Scientist: The starting design is a nanobody against a DUF4440 domain-containing protein.

The target sequence is: MNSQDAEIVDEITRNYREQCDAVVGADVDALRGLLAENFTLTHMTGYLQPNAEWLDDIASGQMTYHSIRNVDISTDVRGDDVTLTARSHTHATIWGATGTWPLQLHITYAHTPTGWVAARIVASTW

The nanobody sequence is: QVQLQESGGGLVQPGGSLRLSCAASGTIFPLSILGWYRQAPGKERELVASITFRRTTNYAESVEGRFTISRDNVKNTLYLQMNSLKPEDTAMYYCRDEYSDSWGQGTQVTVSS

Folding the sequences together gives this model.
Amino acid sequence: MNSQDAEIVDEITRNYREQCDAVVGADVDALRGLLAENFTLTHMTGYLQPNAEWLDDIASGQMTYHSIRNVDISTDVRGDDVTLTARSHTHATIWGATGTWPLQLHITYAHTPTGWVAARIVASTW
Amino acid sequence: QVQLQESGGGLVQPGGSLRLSCAASGTIFPLSILGWYRQAPGKERELVASITFRRTTNYAESVEGRFTISRDNVKNTLYLQMNSLKPEDTAMYYCRDEYSDSWGQGTQVTVSS
């Protein structure tokens, strides 16, 4: 892995950890800065949630993230294909349902003038 | 695994009302779409109503205005309030968790004078 790839890996890993902190802290302003404008989150049920809707649900408390315990974080940098896969145990209350779920997030990153931002997350279970 | 159990069916006169319940056990993914389906004798199973986790609803044209779907995410329970029942509503009614593709055993609704 060359030095450019290592720098990208460091940046997207930092972006992901800041996402975790922002969702747990319900800091939608911080979260917005980590996501592409056209970002989407596909939940493990197949429900595709746009950027604005996810942030609104966090801001309103309808999606409350209590803790995220990461057990595995891996990255793949292949030219323009920059991705991060994280496996976690996420404790959350989602529209009234509280639980801890084994979530795998596959995050596609996009490069912008201000740096790498998450363009898409696809969630599944592990 | 989600296990689903319907209740509340029965025999009712035309114009009457019934309230169906579907209790879920096991792990539910909170973002699932839940639905009520029905199957009359000699017919294919059809969607009656569905509801998202955000409580956005969809109804078959034949029941709109008469039936109301609702869900309680805290209790893991799905409901169908059926008003102004007609003989053509006679069917076995099933609840479904679309994410896990899990079905209940069904509850019979019979509308007859």

How does it sit on the target?

Colleague: Every structure and outcome here is a model's prediction, untested by experiment. Numbering runs sequentially along each chain, without an antibody scheme.

In the binder's CDR1 loop, Phe29 rests on the target's Met44, Thr45 and Trp101, Pro30 on its Ile94, Ala97 and Trp101, and Leu31 on its His43 and Ile94. In CDR2, Phe53 meets target Tyr47, Met63 and Trp95, while Arg54 lies against target Trp95 and forms salt bridges with Glu53 and Asp57. Framework Asn73 hydrogen-bonds to the target's Trp95 backbone, and neighbouring Val74 touches target Gly96. CDR3's Tyr99 covers target Met44 and Thr45.

Scientist: What does the binder mutation Phe53Glu do?

Colleague: Predicted affinity is far lower, so the starting design remains the current lead. The ring lay against target Tyr47, Met63 and Trp95, whereas the glutamate variant has no reliable placement. A charge probably suits that hydrophobic patch poorly.

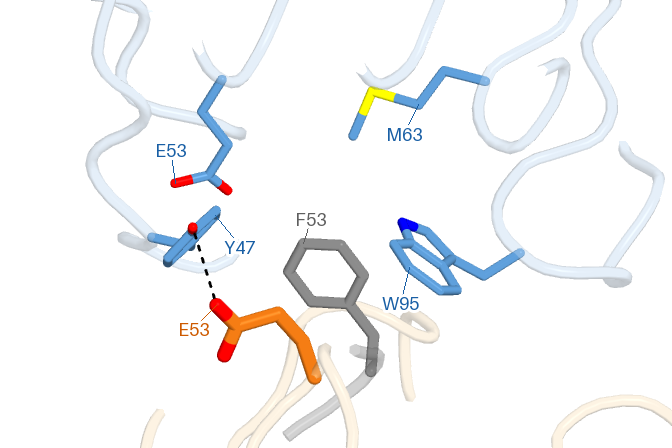
Phe53Glu is shown with the old side chain gray, the new one orange, and target Tyr47, Glu53, Met63 and Trp95 blue. In every panel, a dashed line is a polar contact in that particular model; the text follows the consensus of the predictions, so the two can differ.

Scientist: And Leu31Met, in CDR1?

Colleague: The modelled interaction gets stronger, and this variant becomes the current lead. Methionine keeps leucine's contacts with target His43 and Ile94, adds Tyr47 and Met63, and gains a backbone hydrogen bond to Thr45. Its longer, flexible chain seems to reach further across the patch, although binder Phe29 loses target Trp101 and binder Phe53 loses target Met63.

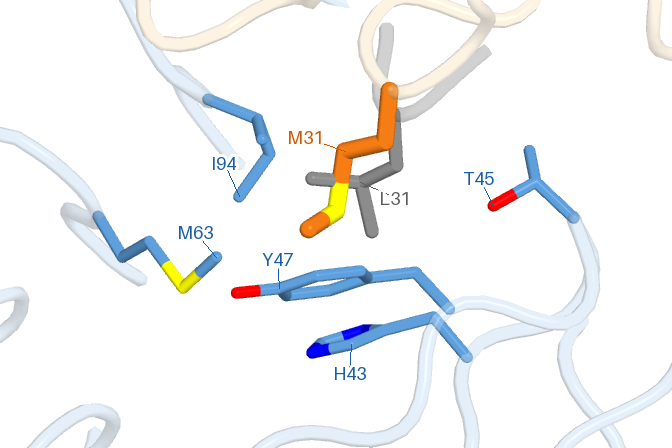
Leu31Met is shown among target His43, Thr45, Tyr47, Met63 and Ile94.

Scientist: What about Pro30Met with Met31Phe?

Colleague: That pair underperforms the current lead in silico. Position 30 keeps target Ile94 and Trp101 but loses Ala97. Position 31 trades target Tyr47 for packing against Met44 and Thr45, while binder Phe29 comes off Met44. The loop may fit less well, but neither mutation can be singled out.

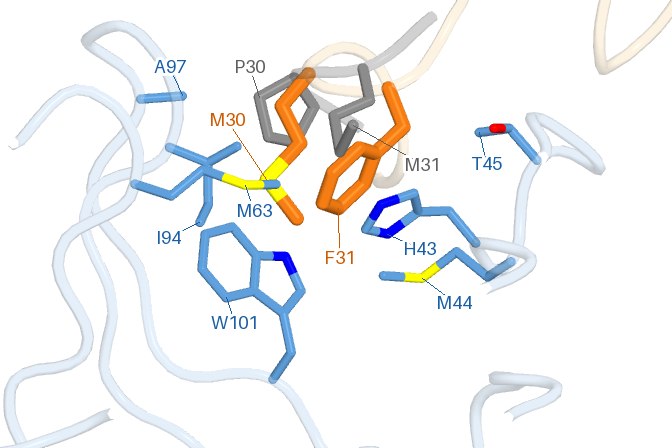
Pro30Met and Met31Phe appear with target Met44, Thr45, Ile94, Ala97 and Trp101.

Scientist: How do Phe29Lys in CDR1 and Tyr99Trp in CDR3 fare together?

Colleague: The variant is expected to be a much weaker binder. Both original rings touched target Met44, and Tyr99 also hydrogen-bonded to its backbone and met target Thr45. No dependable pose remains, perhaps because of the new charge, the larger ring, or both.

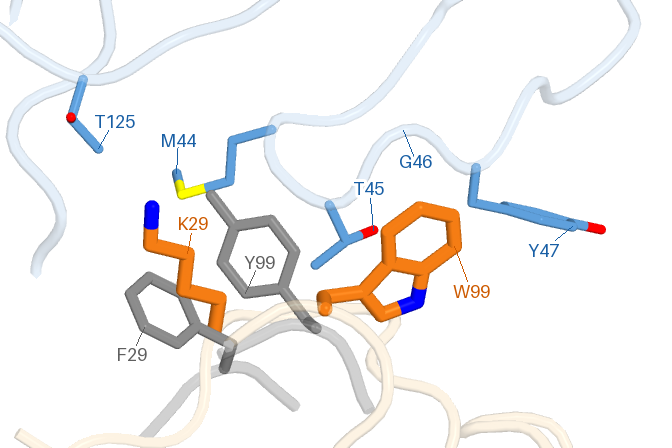
Phe29Lys and Tyr99Trp are drawn beside target Met44, Thr45, Gly46 and Tyr47.

Scientist: What happens with Ser32Thr and Ile33Thr in CDR1?

Colleague: Predicted affinity is higher, and both join the current lead. Ser32 only grazed target Thr45, and neither Ile33 nor the new threonines make lasting contact here. Binder Phe29 gains target Thr45 and Trp101, while binder Pro30 loses Trp101 and binder Tyr99 loses its packing and hydrogen bond with target Met44. The benefit may come indirectly, through loop shape.

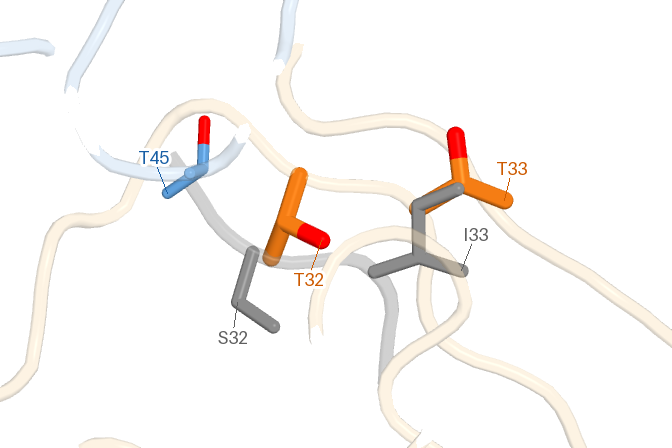
Ser32Thr and Ile33Thr are shown with target Thr45.

Scientist: And Arg55Gly in CDR2 with Tyr99Leu in CDR3?

Colleague: This variant outperforms the current lead in silico and replaces it. Position 55 has no stable target contact before or after. Tyr99 lay against target Thr45, Gly46 and Tyr47, and leucine keeps Thr45 and Tyr47. The contacts don't explain the gain or reveal which mutation supplies it.

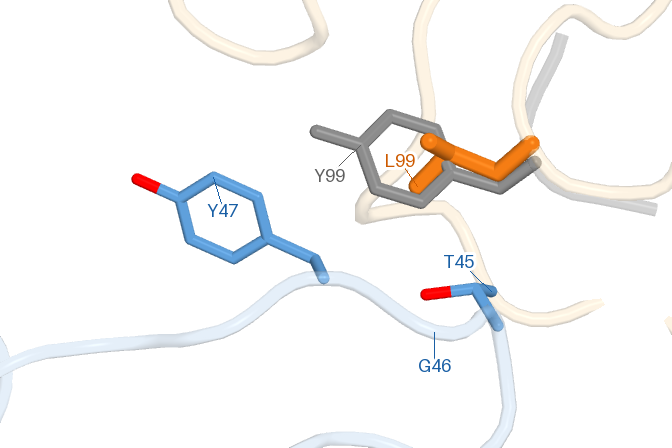
Tyr99Leu appears beside target Thr45, Gly46 and Tyr47.

Scientist: What does Met31Ser do?

Colleague: The modelled interaction gets much weaker. In the current lead, methionine spans target His43, Tyr47, Met63, Ile94 and Trp95; with serine, the binder's position is uncertain. A short, polar side chain presumably cannot fill that space.

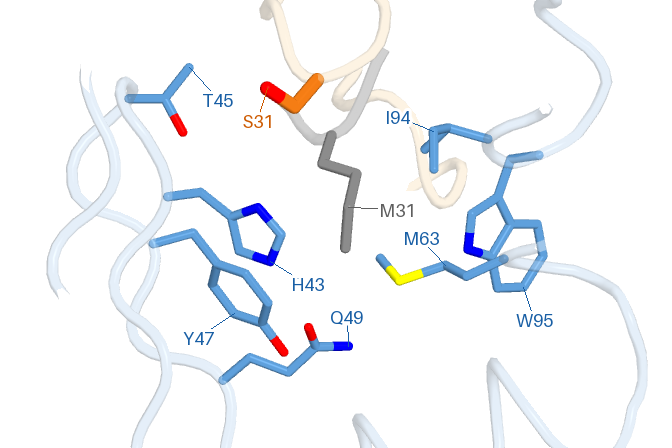
Met31Ser is drawn among target His43, Tyr47, Met63, Ile94 and Trp95.

Scientist: How about Arg54Phe in CDR2?

Colleague: Predicted affinity drops sharply. Arginine paired with target Glu53 and Asp57 while leaning on Trp95, and the variant finds no convincing pose. Phenylalanine cannot form salt bridges, which suggests that the positive charge matters here.

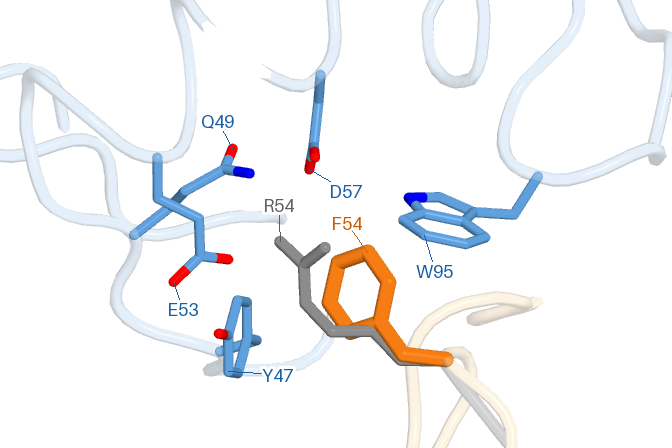
Arg54Phe is laid onto the earlier design's pose, near target Glu53, Asp57 and Trp95.

Scientist: And Pro30Ile combined with Phe53Val?

Colleague: A far weaker binder is expected. Proline touched target Ile94 and Ala97, and phenylalanine touched Tyr47 and Trp95, but the new residues cannot be placed reliably. Losing proline's rigidity or the ring's broad surface could each contribute.

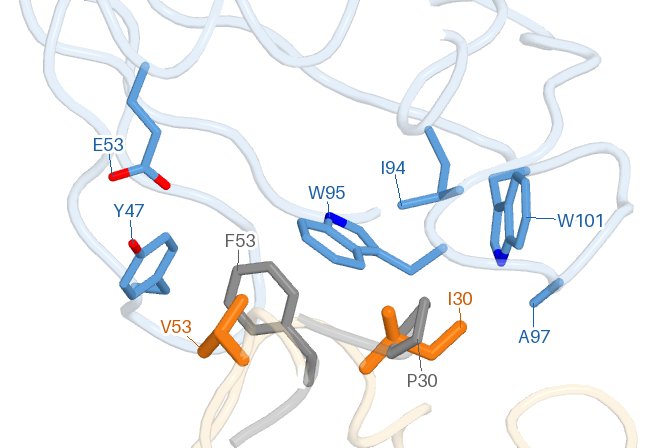
Pro30Ile and Phe53Val appear with target Tyr47, Ile94, Trp95 and Ala97.

Scientist: What about Phe53Leu alone?

Colleague: It underperforms by a wide margin in silico. The ring's contacts with target Tyr47 and Trp95 give way to an unsettled pose. Since leucine is also hydrophobic, these aromatic neighbours seem to prefer a large, flat partner.

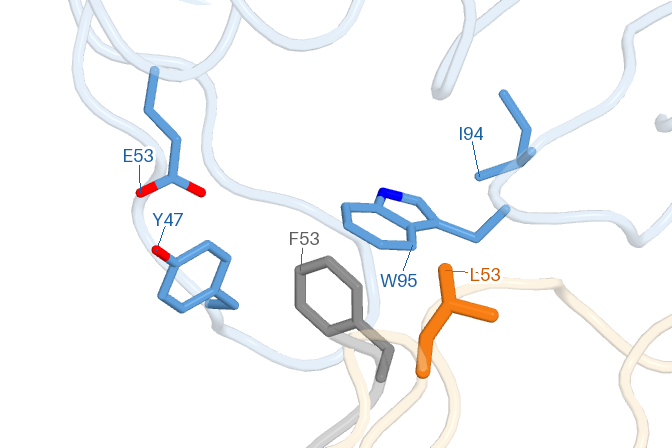
Phe53Leu is shown beside target Tyr47, Ile94 and Trp95.

Scientist: How does Phe29Tyr with Met31Phe turn out?

Colleague: Predicted affinity is much lower. Binder Phe29 nestled among target His43, Met44, Thr45, Ile94 and Trp101, sharing His43 and Ile94 with binder Met31. The variant has no trustworthy pose. The added hydroxyl or the stiffer side chain at 31 might disrupt that packing.

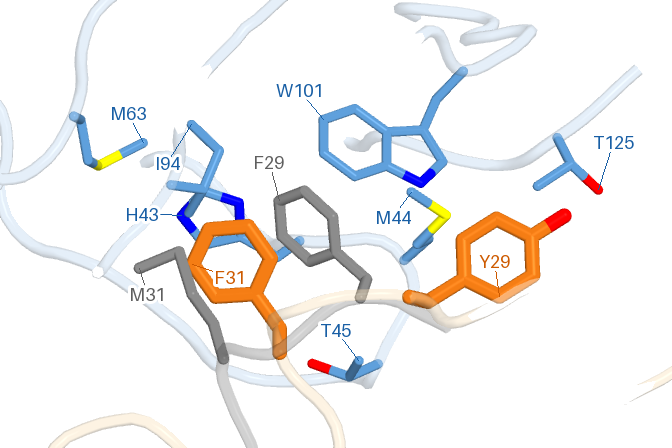
Phe29Tyr and Met31Phe are drawn with target His43, Met44, Thr45, Ile94 and Trp101.

Scientist: And Met31Leu with Leu99Phe?

Colleague: Together they make the modelled interaction far weaker. Leucine at 31 keeps target His43, Met63, Ile94 and the backbone bond to Thr45, but loses Tyr47 and Trp95. Position 99 swaps target Tyr47 for Met44, and binder Ile28 loses its backbone hydrogen bond to target Trp101. New contacts from binder Thr27 and Val74 apparently don't compensate.

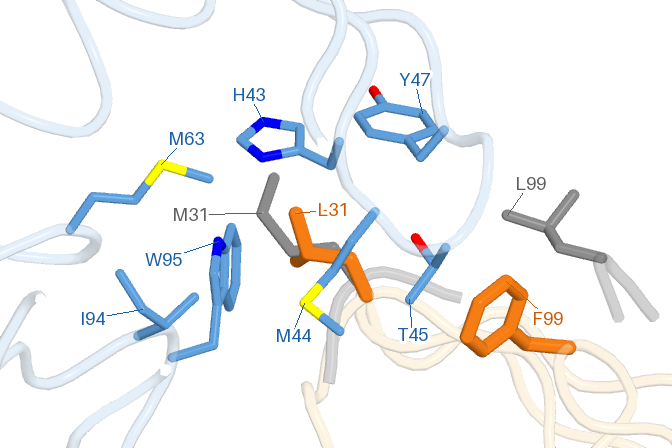
Met31Leu and Leu99Phe appear among target His43, Met44, Thr45, Tyr47 and Trp95.

Scientist: What does Thr32Tyr do in CDR1?

Colleague: It is expected to be a weaker binder. In the current lead, Thr32 does touch target Thr45, and tyrosine does too, while binder Leu99 moves from target Thr45 to Gly46. The ring gains no new partner and may crowd CDR3.

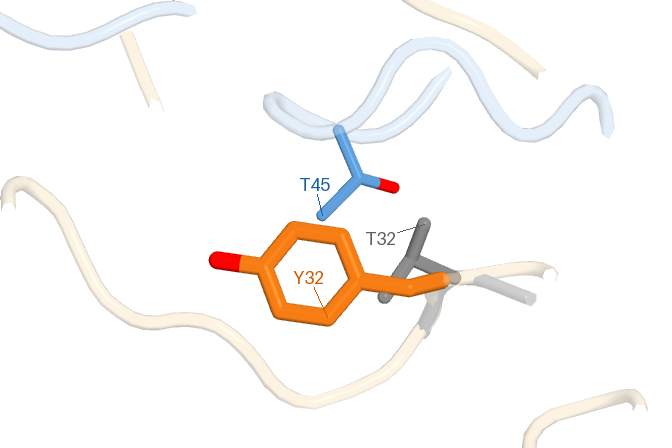
Thr32Tyr is shown next to target Thr45.

Scientist: What about Ile28Phe and Met31Phe, both in CDR1?

Colleague: Predicted affinity falls steeply, and the pose shifts. Position 28 loses its backbone hydrogen bond to target Trp101. Phe31 meets target Met44, Ile94 and Trp101, keeping only Ile94 of methionine's partners, and binder Phe29 leaves target His43, Thr45 and Ile94. Despite some new contacts, the loop seems less well seated.

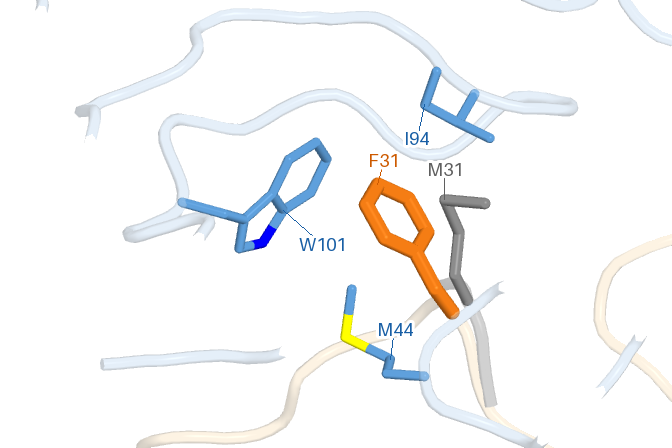
Met31Phe is shown with the old binder laid onto the new pose, beside target Met44, Ile94 and Trp101.

Scientist: And Leu99Phe by itself?

Colleague: The variant underperforms in silico. The ring keeps target Thr45 but exchanges Tyr47 for Met44. Binder Phe29 gains target Thr125 while losing His43 and Ile94, and binder Thr32 loses target Thr45, so bulk here may disturb CDR1. The larger drop when Met31Leu accompanies it suggests that mutation has its own cost.

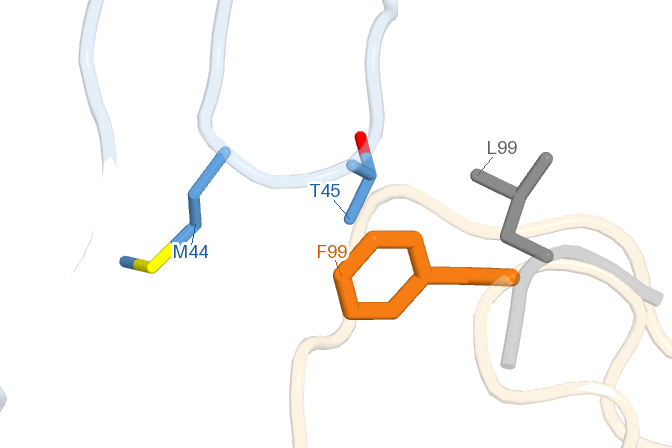
Leu99Phe appears near target Met44 and Thr45, with the old binder laid onto the new pose.

Scientist: How does Phe29Ile fare?

Colleague: The modelled interaction becomes much weaker. Where phenylalanine contacted target His43, Met44, Thr45, Ile94 and Trp101, isoleucine merely brushes Thr45. The backbone hydrogen bonds from binder Ile28 and Met31 also disappear, suggesting that the ring helps hold the loop against the target.

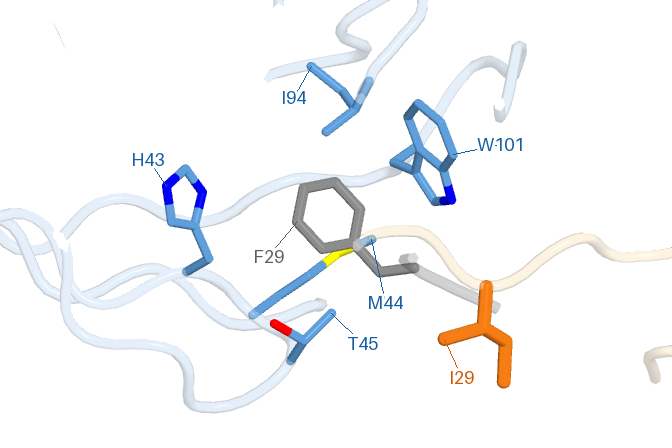
Phe29Ile is drawn among target His43, Met44, Thr45, Ile94 and Trp101.

Scientist: What about Met31Phe on its own?

Colleague: It is expected to bind far more weakly. Methionine's broad packing and backbone bond to target Thr45 give way to an uncertain pose. A rigid ring probably adapts less well here. It does find a place alongside Pro30Met in an earlier design, with a smaller loss, so the surrounding sequence may matter.

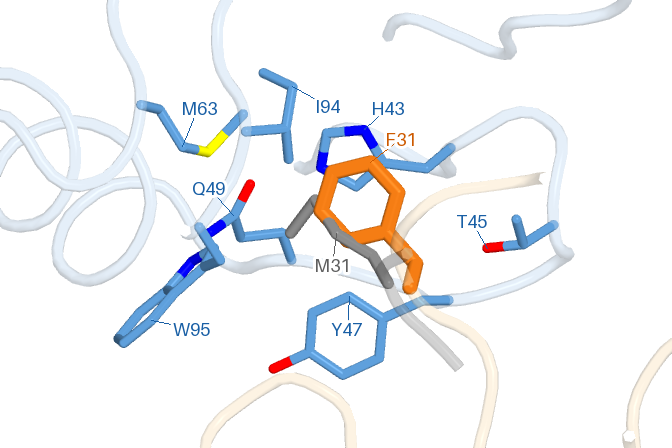
Met31Phe appears with target His43, Thr45, Tyr47, Met63, Ile94 and Trp95.

Scientist: And Phe29Asp with Pro30Phe?

Colleague: Predicted affinity is far lower. The original pair covered a target surface including Met44, Ile94, Ala97 and Trp101, and the variant cannot be positioned with confidence. A charge on that largely nonpolar surface, or the loss of proline's constraint, could be responsible.

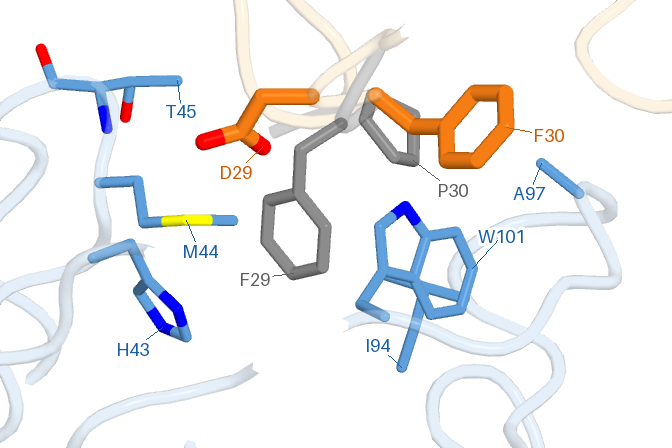
Phe29Asp and Pro30Phe are shown beside target Met44, Ile94, Ala97 and Trp101.

Scientist: Which design comes out best overall?

Colleague: The one carrying Leu31Met, Ser32Thr, Ile33Thr, Arg55Gly and Tyr99Leu. It far outperforms the starting design in silico, with a confidently predicted interface.

Its sequence is: QVQLQESGGGLVQPGGSLRLSCAASGTIFPMTTLGWYRQAPGKERELVASITFRGTTNYAESVEGRFTISRDNVKNTLYLQMNSLKPEDTAMYYCRDELSDSWGQGTQVTVSS

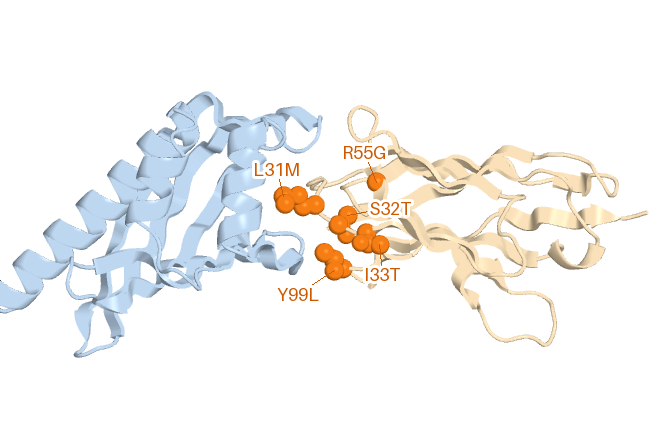
The final complex shows the target in pale blue and the binder in pale orange, with side chains that differ from the start as orange spheres.

Scientist: So what does this target want from a binder?

Colleague: The predictions favor a closely fitted, hydrophobic CDR1. That means phenylalanine at 29 against target Met44 and Trp101, and flexible methionine at 31 reaching target His43, Tyr47, Met63, Ile94 and Trp95, supported by backbone hydrogen bonds from binder positions 28 and 31. Binder Pro30 looks worth keeping, though it is never changed alone.

In CDR2, they favor an aromatic ring at 53 against target Tyr47 and Trp95, and arginine at 54 facing target Glu53 and Asp57. At the edges, threonine at 32 and leucine at 99 fare better than the aromatic replacements tried. The predictions argue against charges at 29 or 53, swapping those rings for smaller aliphatic groups, shortening or stiffening the side chain at 31, and removing the positive charge at 54.